Editing an antibody against a bacterial nucleotidyltransferase

The target, a bacterial nucleotidyltransferase or one domain of it: MSTEVRWHYRFRNFSRAYTLLREALEREVAELNELEREGVIQRFEYTFELAWLTLKDRLEYDGVVLATVTPRNVIREAFAAKLITDGAAWTDMLTDRNLMSHTYDFARFETVIENIRNRYLALLDDLYQRFGLEALE

The starting antibody Fv, with residues numbered sequentially along each chain: VH: QVQLQESGPGLVKPSETLSLTCSISGVSISNYYWSWIRQSPGKGLEWIGYIYFSGDAKYNPSLKSRLTISVDTSKNQFSLKITSVTAADTAVYYCASSPIELPFLILYWGQGTPVTVSS VL: EIVLTQSPATLSVSPGGRASLSCRASQSTSFSVSWYQQKPGQAPRLVIYGASNLMTDISPRFSGSRSGTDFNLTISRMQSGDFAVYFCQQARVRSRTFGQGTKLEIK

Here is the predicted structure of the unmutated complex.
Amino acid sequence: MSTEVRWHYRFRNFSRAYTLLREALEREVAELNELEREGVIQRFEYTFELAWLTLKDRLEYDGVVLATVTPRNVIREAFAAKLITDGAAWTDMLTDRNLMSHTYDFARFETVIENIRNRYLALLDDLYQRFGLEALE
Amino acid sequence: QVQLQESGPGLVKPSETLSLTCSISGVSISNYYWSWIRQSPGKGLEWIGYIYFSGDAKYNPSLKSRLTISVDTSKNQFSLKITSVTAADTAVYYCASSPIELPFLILYWGQGTPVTVSS
Amino acid sequence: EIVLTQSPATLSVSPGGRASLSCRASQSTSFSVSWYQQKPGQAPRLVIYGASNLMTDISPRFSGSRSGTDFNLTISRMQSGDFAVYFCQQARVRSRTFGQGTKLEIK
């Protein structure tokens, strides 16, 4: 009987976070109050954190030696290893996540949520579905 | 390895209760969400609802007042009941499943069982 | 309430030809679709997920794409096993929605 691999465990946590983020995005941003908008952004930040850590664990499982363990380096290595297909979009997502962590401007939250919805959710969805099917194998 | 098989009466009288069972083999019932989906010529595929092994169920809102989905973990089975059936409930009924990690994808399907609602 | 509208309802294609099937979502929800193939007398099976990712064992002659709320399935070099009904499907956490199907038949 095989033991659950480390990236499978990390991915399961990512999948739970992704599902919560996706549920929060089922409503239009205009229907959300300020606390709810902050909640969506916090769910995105947490989901992104688990996404790049899943990529890290998968790279290590595949035998890749990471010189530096940072989100940016992991994204670059994951693209080189063909674990993700749009490295530029993942890098933009990282940049926007970092900006979100340093803003307290509630008016900006609507724009941020629309960017998550229209650009970044698809990247997380691709990781979720592809790695989920691989984890069943 | 997931194998699903529907069973139940193929003919149900109007106003009575349609009752179906899905037998599960090859997997643990706790690792999946378990769905009922039906297919009729006029409406195509229609999702009915799903259940988790804990007994938590979600239903299609248009049918919710008439639906019960239940799970019996000791028999590795889940079931569907639709009350007050009409000709509109005539369909092929599928049980299906999604892994708990991939709740949005329907990966495993039963063979389907036709049910006719007729006098 | 998401509605998935598929077109055309029926598409006739010669063997070896190319088929293009459309699925449009009624709302700009950001959520992608999956495509299911159903042969006569069989249950549907998942062939494409996340709009464009092929399931294991699905020929690369199948491809999927997305532009906003418009989703397309393309099958090149049609073979006998490809003539079937195709459904698009989108999921929310507590619900699932299917399109009405496109029947792909031999010309």

All structures and outcomes described here were computed, and none was measured in an experiment.

Trial 1. With heavy-chain Ile100Glu in CDR-H3, recognition of the target was predicted to improve greatly. The isoleucine had made no lasting contact, whereas the glutamate formed a salt bridge with target Arg16. Nearby, heavy-chain Glu101 moved its backbone hydrogen bond from target Tyr128 to Ser15 and met Arg12, while heavy-chain Phe104 gained contact with target Thr19. Placing an acid near the target's arginines probably helped, as may the rearranged contacts. This variant became the working design.

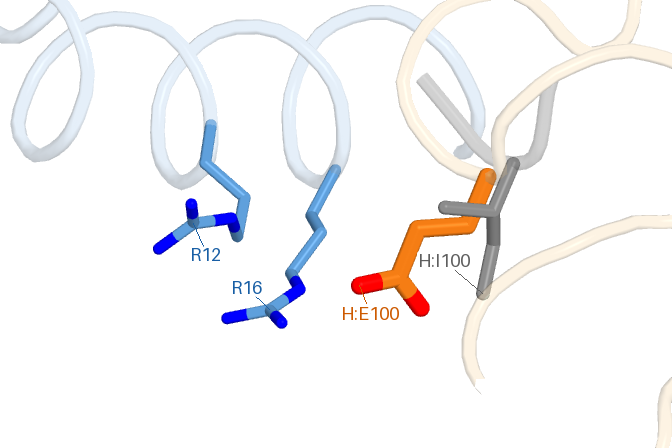
Heavy-chain Ile100Glu near target Arg12 and Arg16, with the old side chain in gray, the new one in orange and target residues in blue. Throughout, dashed lines are the polar contacts of just the one model drawn; only those that persist from model to model count as bonds in the text.

Trial 2. Scoring light-chain Arg92His in CDR-L3 suggested much poorer binding than the working design's. The arginine had rested against target Glu26, but the histidine variant could not be placed reliably, so its contacts were unknown. A long, positive side chain plausibly suited that acidic neighbor better than a shorter, mostly neutral ring. Arg92 was kept.

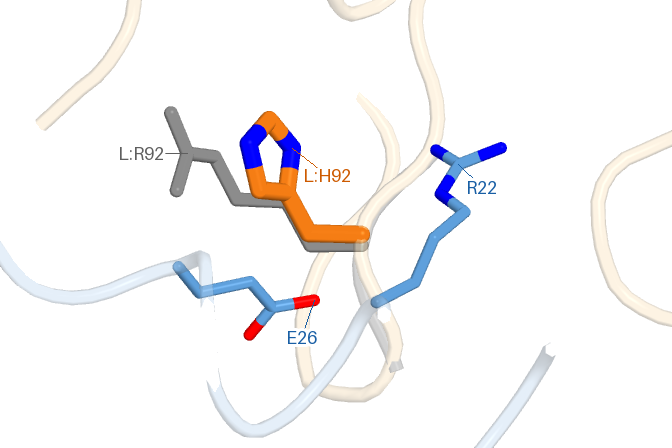
Light-chain Arg92His with target Arg22 and Glu26.

Trial 3. The light-chain Ser34Asn mutant, altered in CDR-L1, was expected to bind far less avidly than the working design. The serine had no steady contact with the target, and the asparagine only grazed target Gln129. Meanwhile, light-chain Tyr49 lost contact with target Arg130. The larger amide may have disturbed its neighbors while offering little in return, and the edit was dropped.

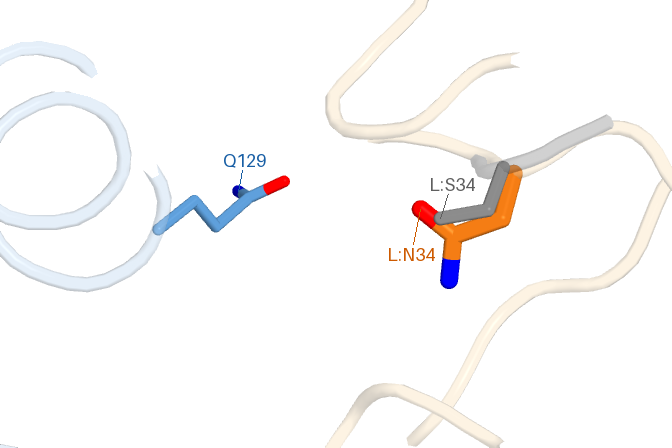
Light-chain Ser34Asn with target Gln129.

Trial 4. When light-chain Phe31Leu was made in CDR-L1, predicted recognition deteriorated sharply. The phenylalanine had lain against target Arg22, Leu25, Glu26 and Leu121, a patch where leucines and the carbon stems of charged residues can accommodate a ring. The leucine variant's position on the target was too uncertain to interpret. Hydrophobicity alone was apparently not enough, and Phe31 stayed.

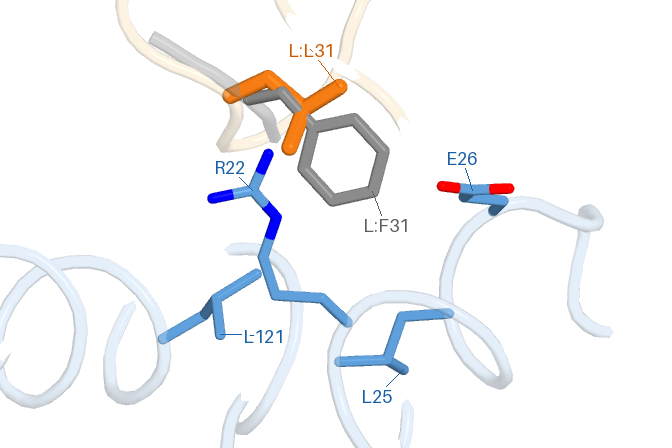
Light-chain Phe31Leu with target Arg22, Leu25, Glu26 and Leu121.

Trial 5. Evaluating light-chain Met55Tyr in CDR-L2 pointed to poorer predicted binding. Both side chains leaned on target Leu133, so the contacts did not explain the decline. Flexible methionine may simply have fitted the leucine better than a rigid ring with a polar tip. The working design kept Met55.

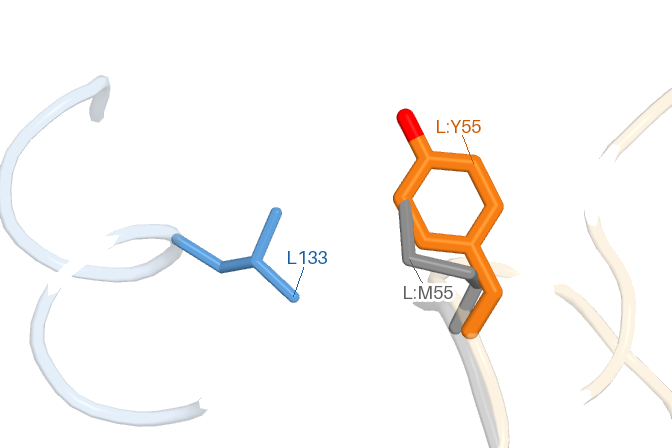
Light-chain Met55Tyr with target Leu133.

Trial 6. The light-chain Phe31Gly mutant was predicted to bind less avidly than the working design. In place of the ring's broad contact, glycine only brushed target Arg22 and Asp125. Light-chain Ser30 lost target Arg117, and heavy-chain Glu101 exchanged its backbone hydrogen bond to target Ser15 for simple contact. Leaving the patch uncovered was the likely cost, though the contacts did not reveal why glycine suffered less than leucine. The edit was set aside.

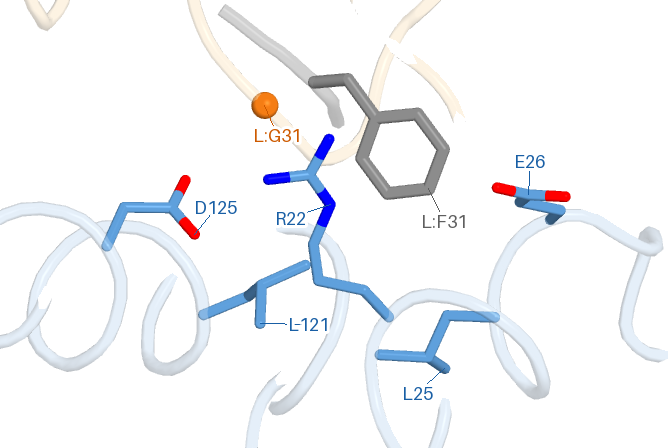
Light-chain Phe31Gly with target Arg22, Leu25, Glu26, Leu121 and Asp125.

Trial 7. With heavy-chain Glu101Asn in CDR-H3, recognition was expected to improve. The glutamate had touched target Phe11 and Arg12, formed a salt bridge with Arg12, and made a backbone hydrogen bond to Ser15. Asparagine gave up Phe11 and the salt bridge, kept the Arg12 contact and the hydrogen bond, and settled against Ser15. An exposed salt bridge can be worth little after the cost of shedding water, so a compact, neutral residue beside heavy-chain Glu100 may have fitted better. This variant, carrying both edits, became the working design.

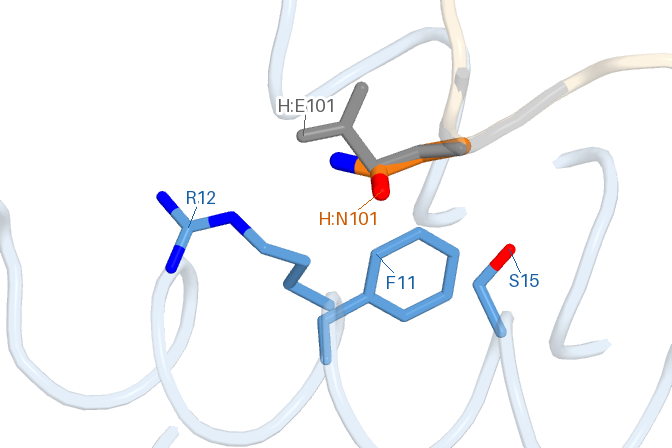
Heavy-chain Glu101Asn with target Phe11, Arg12 and Ser15.

Trial 8. Scoring light-chain Ser95Tyr in CDR-L3 suggested much weaker binding. Neither residue held a contact with the target. Elsewhere, heavy-chain Leu105 reached target Leu133, and light-chain Arg94 gained a hydrogen bond to the backbone of target Glu23 and a salt bridge with Glu26. These gains did not account for the outcome, although the bulky ring may have strained the loop. Ser95 was retained.

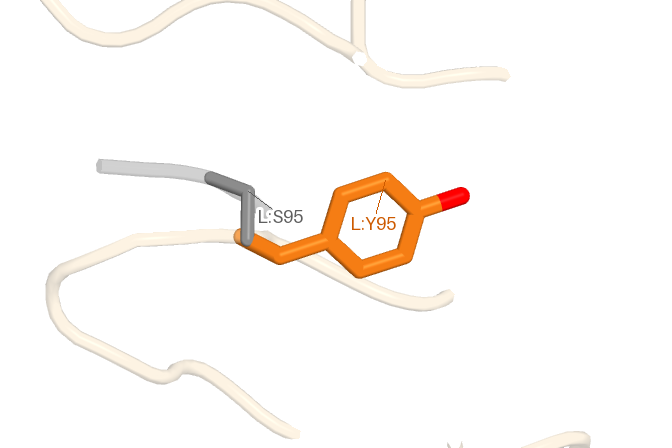
Light-chain Ser95Tyr, with no target residue close enough to be drawn.

Trial 9. The heavy-chain Lys58Tyr mutant, altered in CDR-H2, was expected to bind far less avidly than the working design. Neither side chain engaged the target, yet heavy-chain Asn101 left target Arg12 and Ser15 and, along with heavy-chain Leu102, made a backbone hydrogen bond to target Tyr128. Light-chain Phe31 also picked up target Ala122. The effect seemed indirect, and its cause was unclear. The edit was not carried forward.

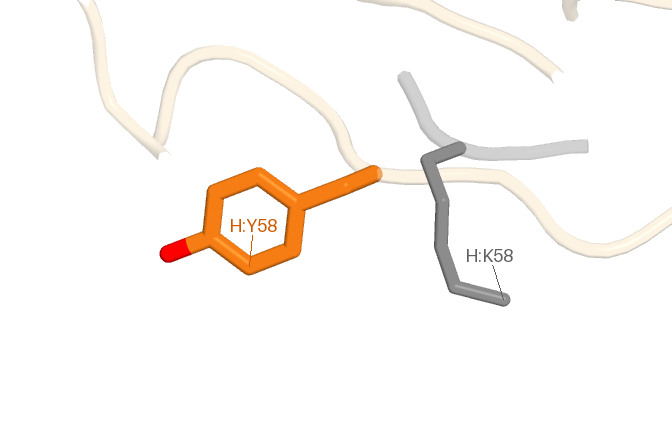
Heavy-chain Lys58Tyr, with no target residue near enough to be shown.

Trial 10. When light-chain Phe31Met was made, modelled recognition deteriorated greatly. Methionine kept the ring's contact with target Arg22 but lost Leu25, Glu26 and Leu121. Heavy-chain Asn101 again traded target Arg12 and Ser15 for Tyr128. A slender, flexible side chain apparently could not stand in for the flat ring, so Phe31 remained.

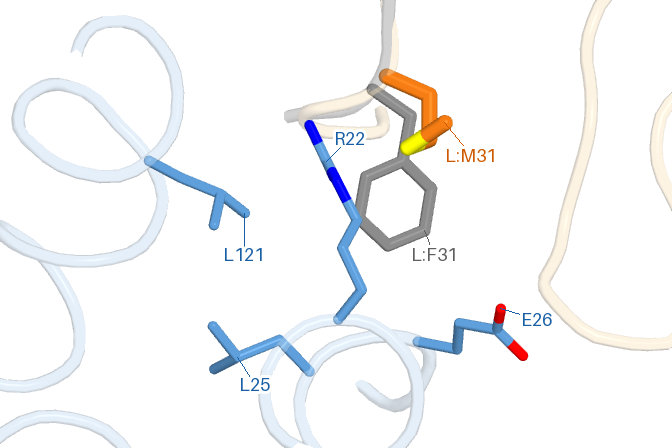
Light-chain Phe31Met with target Arg22, Leu25, Glu26 and Leu121.

Trial 11. Evaluating light-chain Tyr49Arg, a framework edit, left predicted binding about unchanged. The tyrosine had rested on target Gln129, Arg130 and Leu133. Arginine kept Gln129 and Leu133, adding a hydrogen bond to Gln129 and a salt bridge with Asp126, but it brought its positive charge close to Arg130. Heavy-chain Leu105 gained target Gln129, while heavy-chain Asn101 lay less closely against target Ser15. Attraction and repulsion may have roughly cancelled, and the working design kept Tyr49.

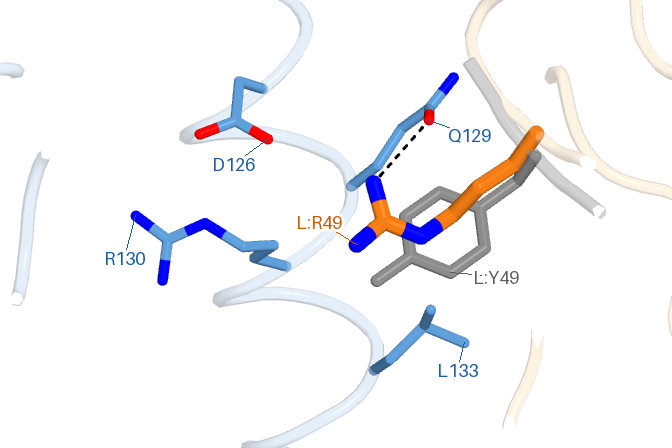
Light-chain Tyr49Arg with target Asp126, Gln129, Arg130 and Leu133.

Trial 12. The light-chain Thr56Asn mutant, altered in CDR-L2, was predicted to bind about as well as the working design. Threonine had no persistent contact, and asparagine just skimmed target Glu137. Exchanging small polar residues at the rim of the interface seemed to matter little, and the edit was not adopted.

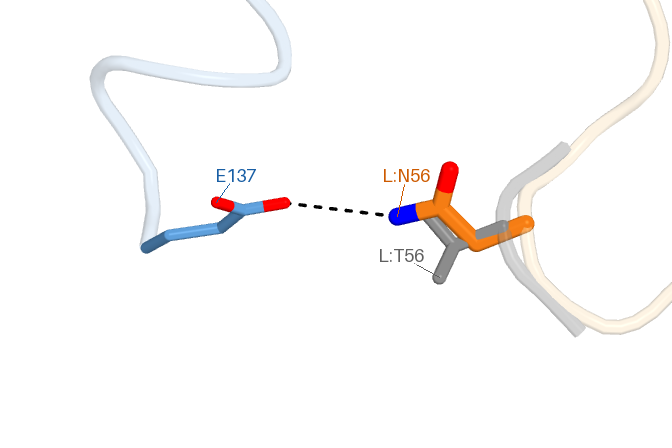
Light-chain Thr56Asn with target Glu137.

Trial 13. With light-chain Phe31Val, recognition was expected to deteriorate steeply. Of the patch the ring had covered, valine reached only target Arg22, and that faintly. Light-chain Ser30 lost target Arg117, and heavy-chain Asn101 no longer rested against target Arg12 and Ser15. The short, branched side chain probably lacked the reach to span the patch, and it was discarded.

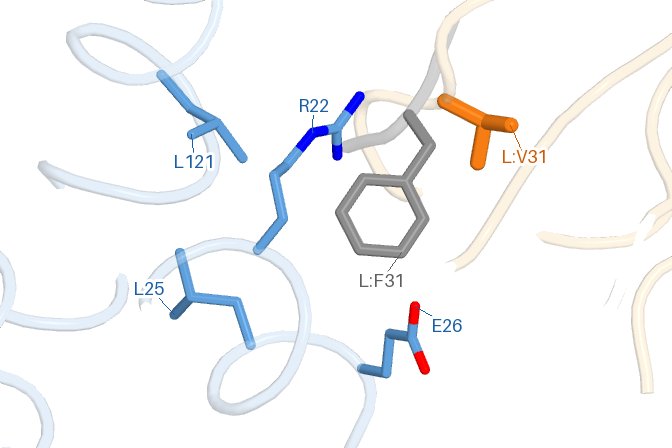
Light-chain Phe31Val with target Arg22, Leu25, Glu26 and Leu121.

Trial 14. Scoring light-chain Phe31Trp suggested much poorer binding. Tryptophan still met target Arg22 and Glu26 but missed Leu25 and Leu121, and heavy-chain Asn101 switched from target Arg12 and Ser15 to Tyr128. The larger ring system may have been unable to settle against the leucines, implying that shape mattered as well as aromatic character. The working design was unchanged.

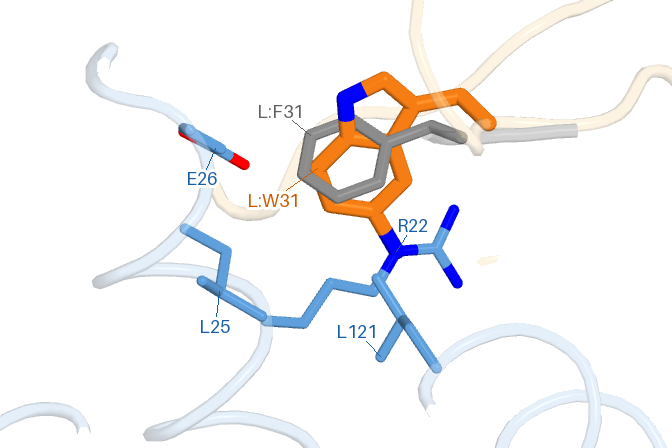
Light-chain Phe31Trp with target Arg22, Leu25, Glu26 and Leu121.

Trial 15. The heavy-chain Pro99Ile mutant, altered in CDR-H3, was expected to bind far less avidly than the working design. Both residues touched target Leu136, but contacts shifted along the loop. Heavy-chain Asn101 lost target Arg12 and its hydrogen bond to Ser15. Backbone hydrogen bonding to target Tyr128 passed from heavy-chain Phe104 to Asn101 and Leu102, and the latter also met target Gln129. Proline restricts the backbone and may have held the loop in a favorable shape, so its role probably went beyond its own contact. Pro99 stayed.

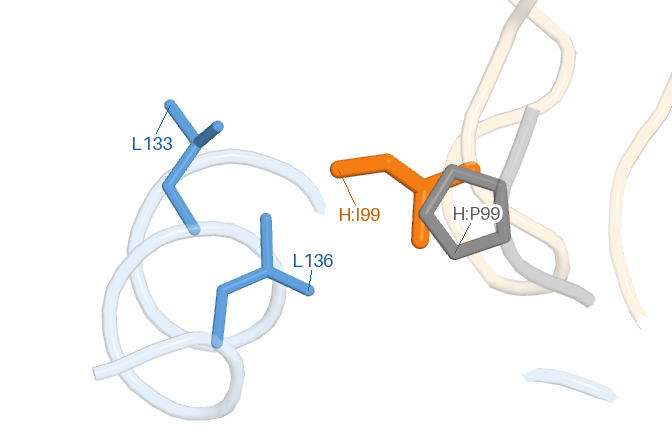
Heavy-chain Pro99Ile with target Leu133 and Leu136.

Trial 16. When heavy-chain Leu107Phe was made in CDR-H3, predicted recognition deteriorated. The leucine had contacted target Leu133, and the phenylalanine extended to Leu136 as well. However, heavy-chain Asn101 stopped resting against target Arg12 and Ser15. Extra bulk may have nudged the loop enough to outweigh the added hydrophobic contact, and Leu107 was kept.

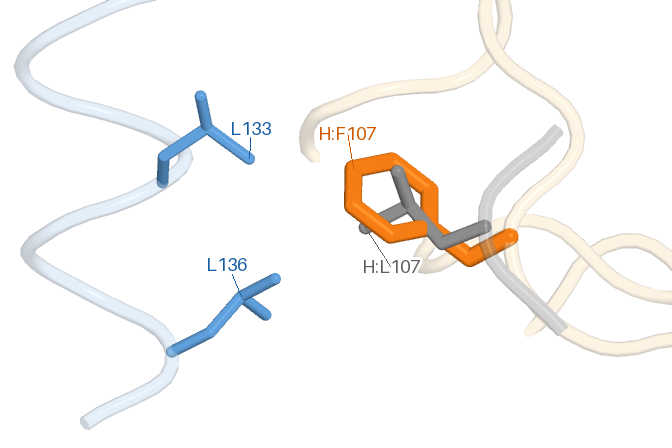
Heavy-chain Leu107Phe with target Leu133 and Leu136.

Trial 17. Evaluating light-chain Phe31Ser pointed to much weaker predicted binding. Serine offered a hydrogen bond to target Arg22 but gave up the ring's contacts across Arg22, Leu25, Glu26 and Leu121. Light-chain Ser30 lost target Arg117, and heavy-chain Asn101 sat less snugly against target Ser15. A small polar group seemingly could not replace the ring's coverage, and the edit was dropped.

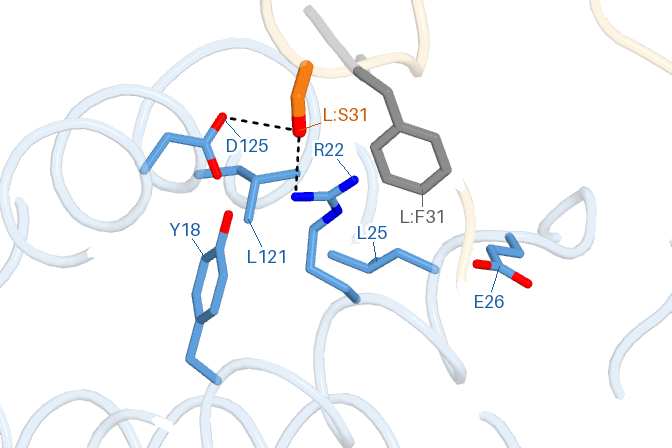
Light-chain Phe31Ser with target Tyr18, Arg22, Leu25, Glu26, Leu121 and Asp125.

The best design overall came from trial 7 and carried heavy-chain Ile100Glu and Glu101Asn. It had a confidently modelled interface and was predicted to bind far better than the starting antibody.

Its sequence was: VH: QVQLQESGPGLVKPSETLSLTCSISGVSISNYYWSWIRQSPGKGLEWIGYIYFSGDAKYNPSLKSRLTISVDTSKNQFSLKITSVTAADTAVYYCASSPENLPFLILYWGQGTPVTVSS VL: EIVLTQSPATLSVSPGGRASLSCRASQSTSFSVSWYQQKPGQAPRLVIYGASNLMTDISPRFSGSRSGTDFNLTISRMQSGDFAVYFCQQARVRSRTFGQGTKLEIK

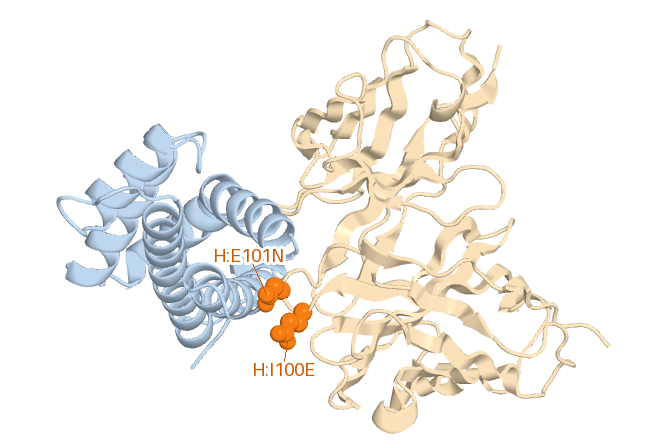
The final complex, with the target in pale blue, the antibody in pale orange and the side chains that differ from the start as orange spheres.

Against this largely helical site, the predictions favored a CDR-H3 with glutamate at heavy-chain 100 and neutral asparagine at 101, near target Arg12, Ser15 and Arg16. The Arg16 salt bridge was not among the final model's steady contacts, so the case for glutamate was firmer than its explanation. In the same loop, proline was preferred at 99, beside target Leu136, and leucine at 107, beside target Leu133. Heavy-chain Leu102, Pro103 and Phe104 gathered around target Tyr128, with Phe104 also covering Tyr18, Thr19 and Arg22, although none of these antibody positions was varied.

On the light chain, the predictions favored phenylalanine at 31, spanning target Arg22, Leu25, Glu26 and Leu121, over every substitute tried, whether smaller or larger. They also favored arginine at 92, beside target Glu26, and methionine at 55, against target Leu133. Position 49 accepted tyrosine or arginine, and position 56 accepted threonine or asparagine. The changes to avoid, by these predictions, were replacing light-chain Phe31, removing the proline at heavy-chain 99, adding bulk beside target Leu133, and enlarging light-chain Ser34 or Ser95 or placing tyrosine at heavy-chain 58, where the original residues made no steady contact yet still seemed to matter.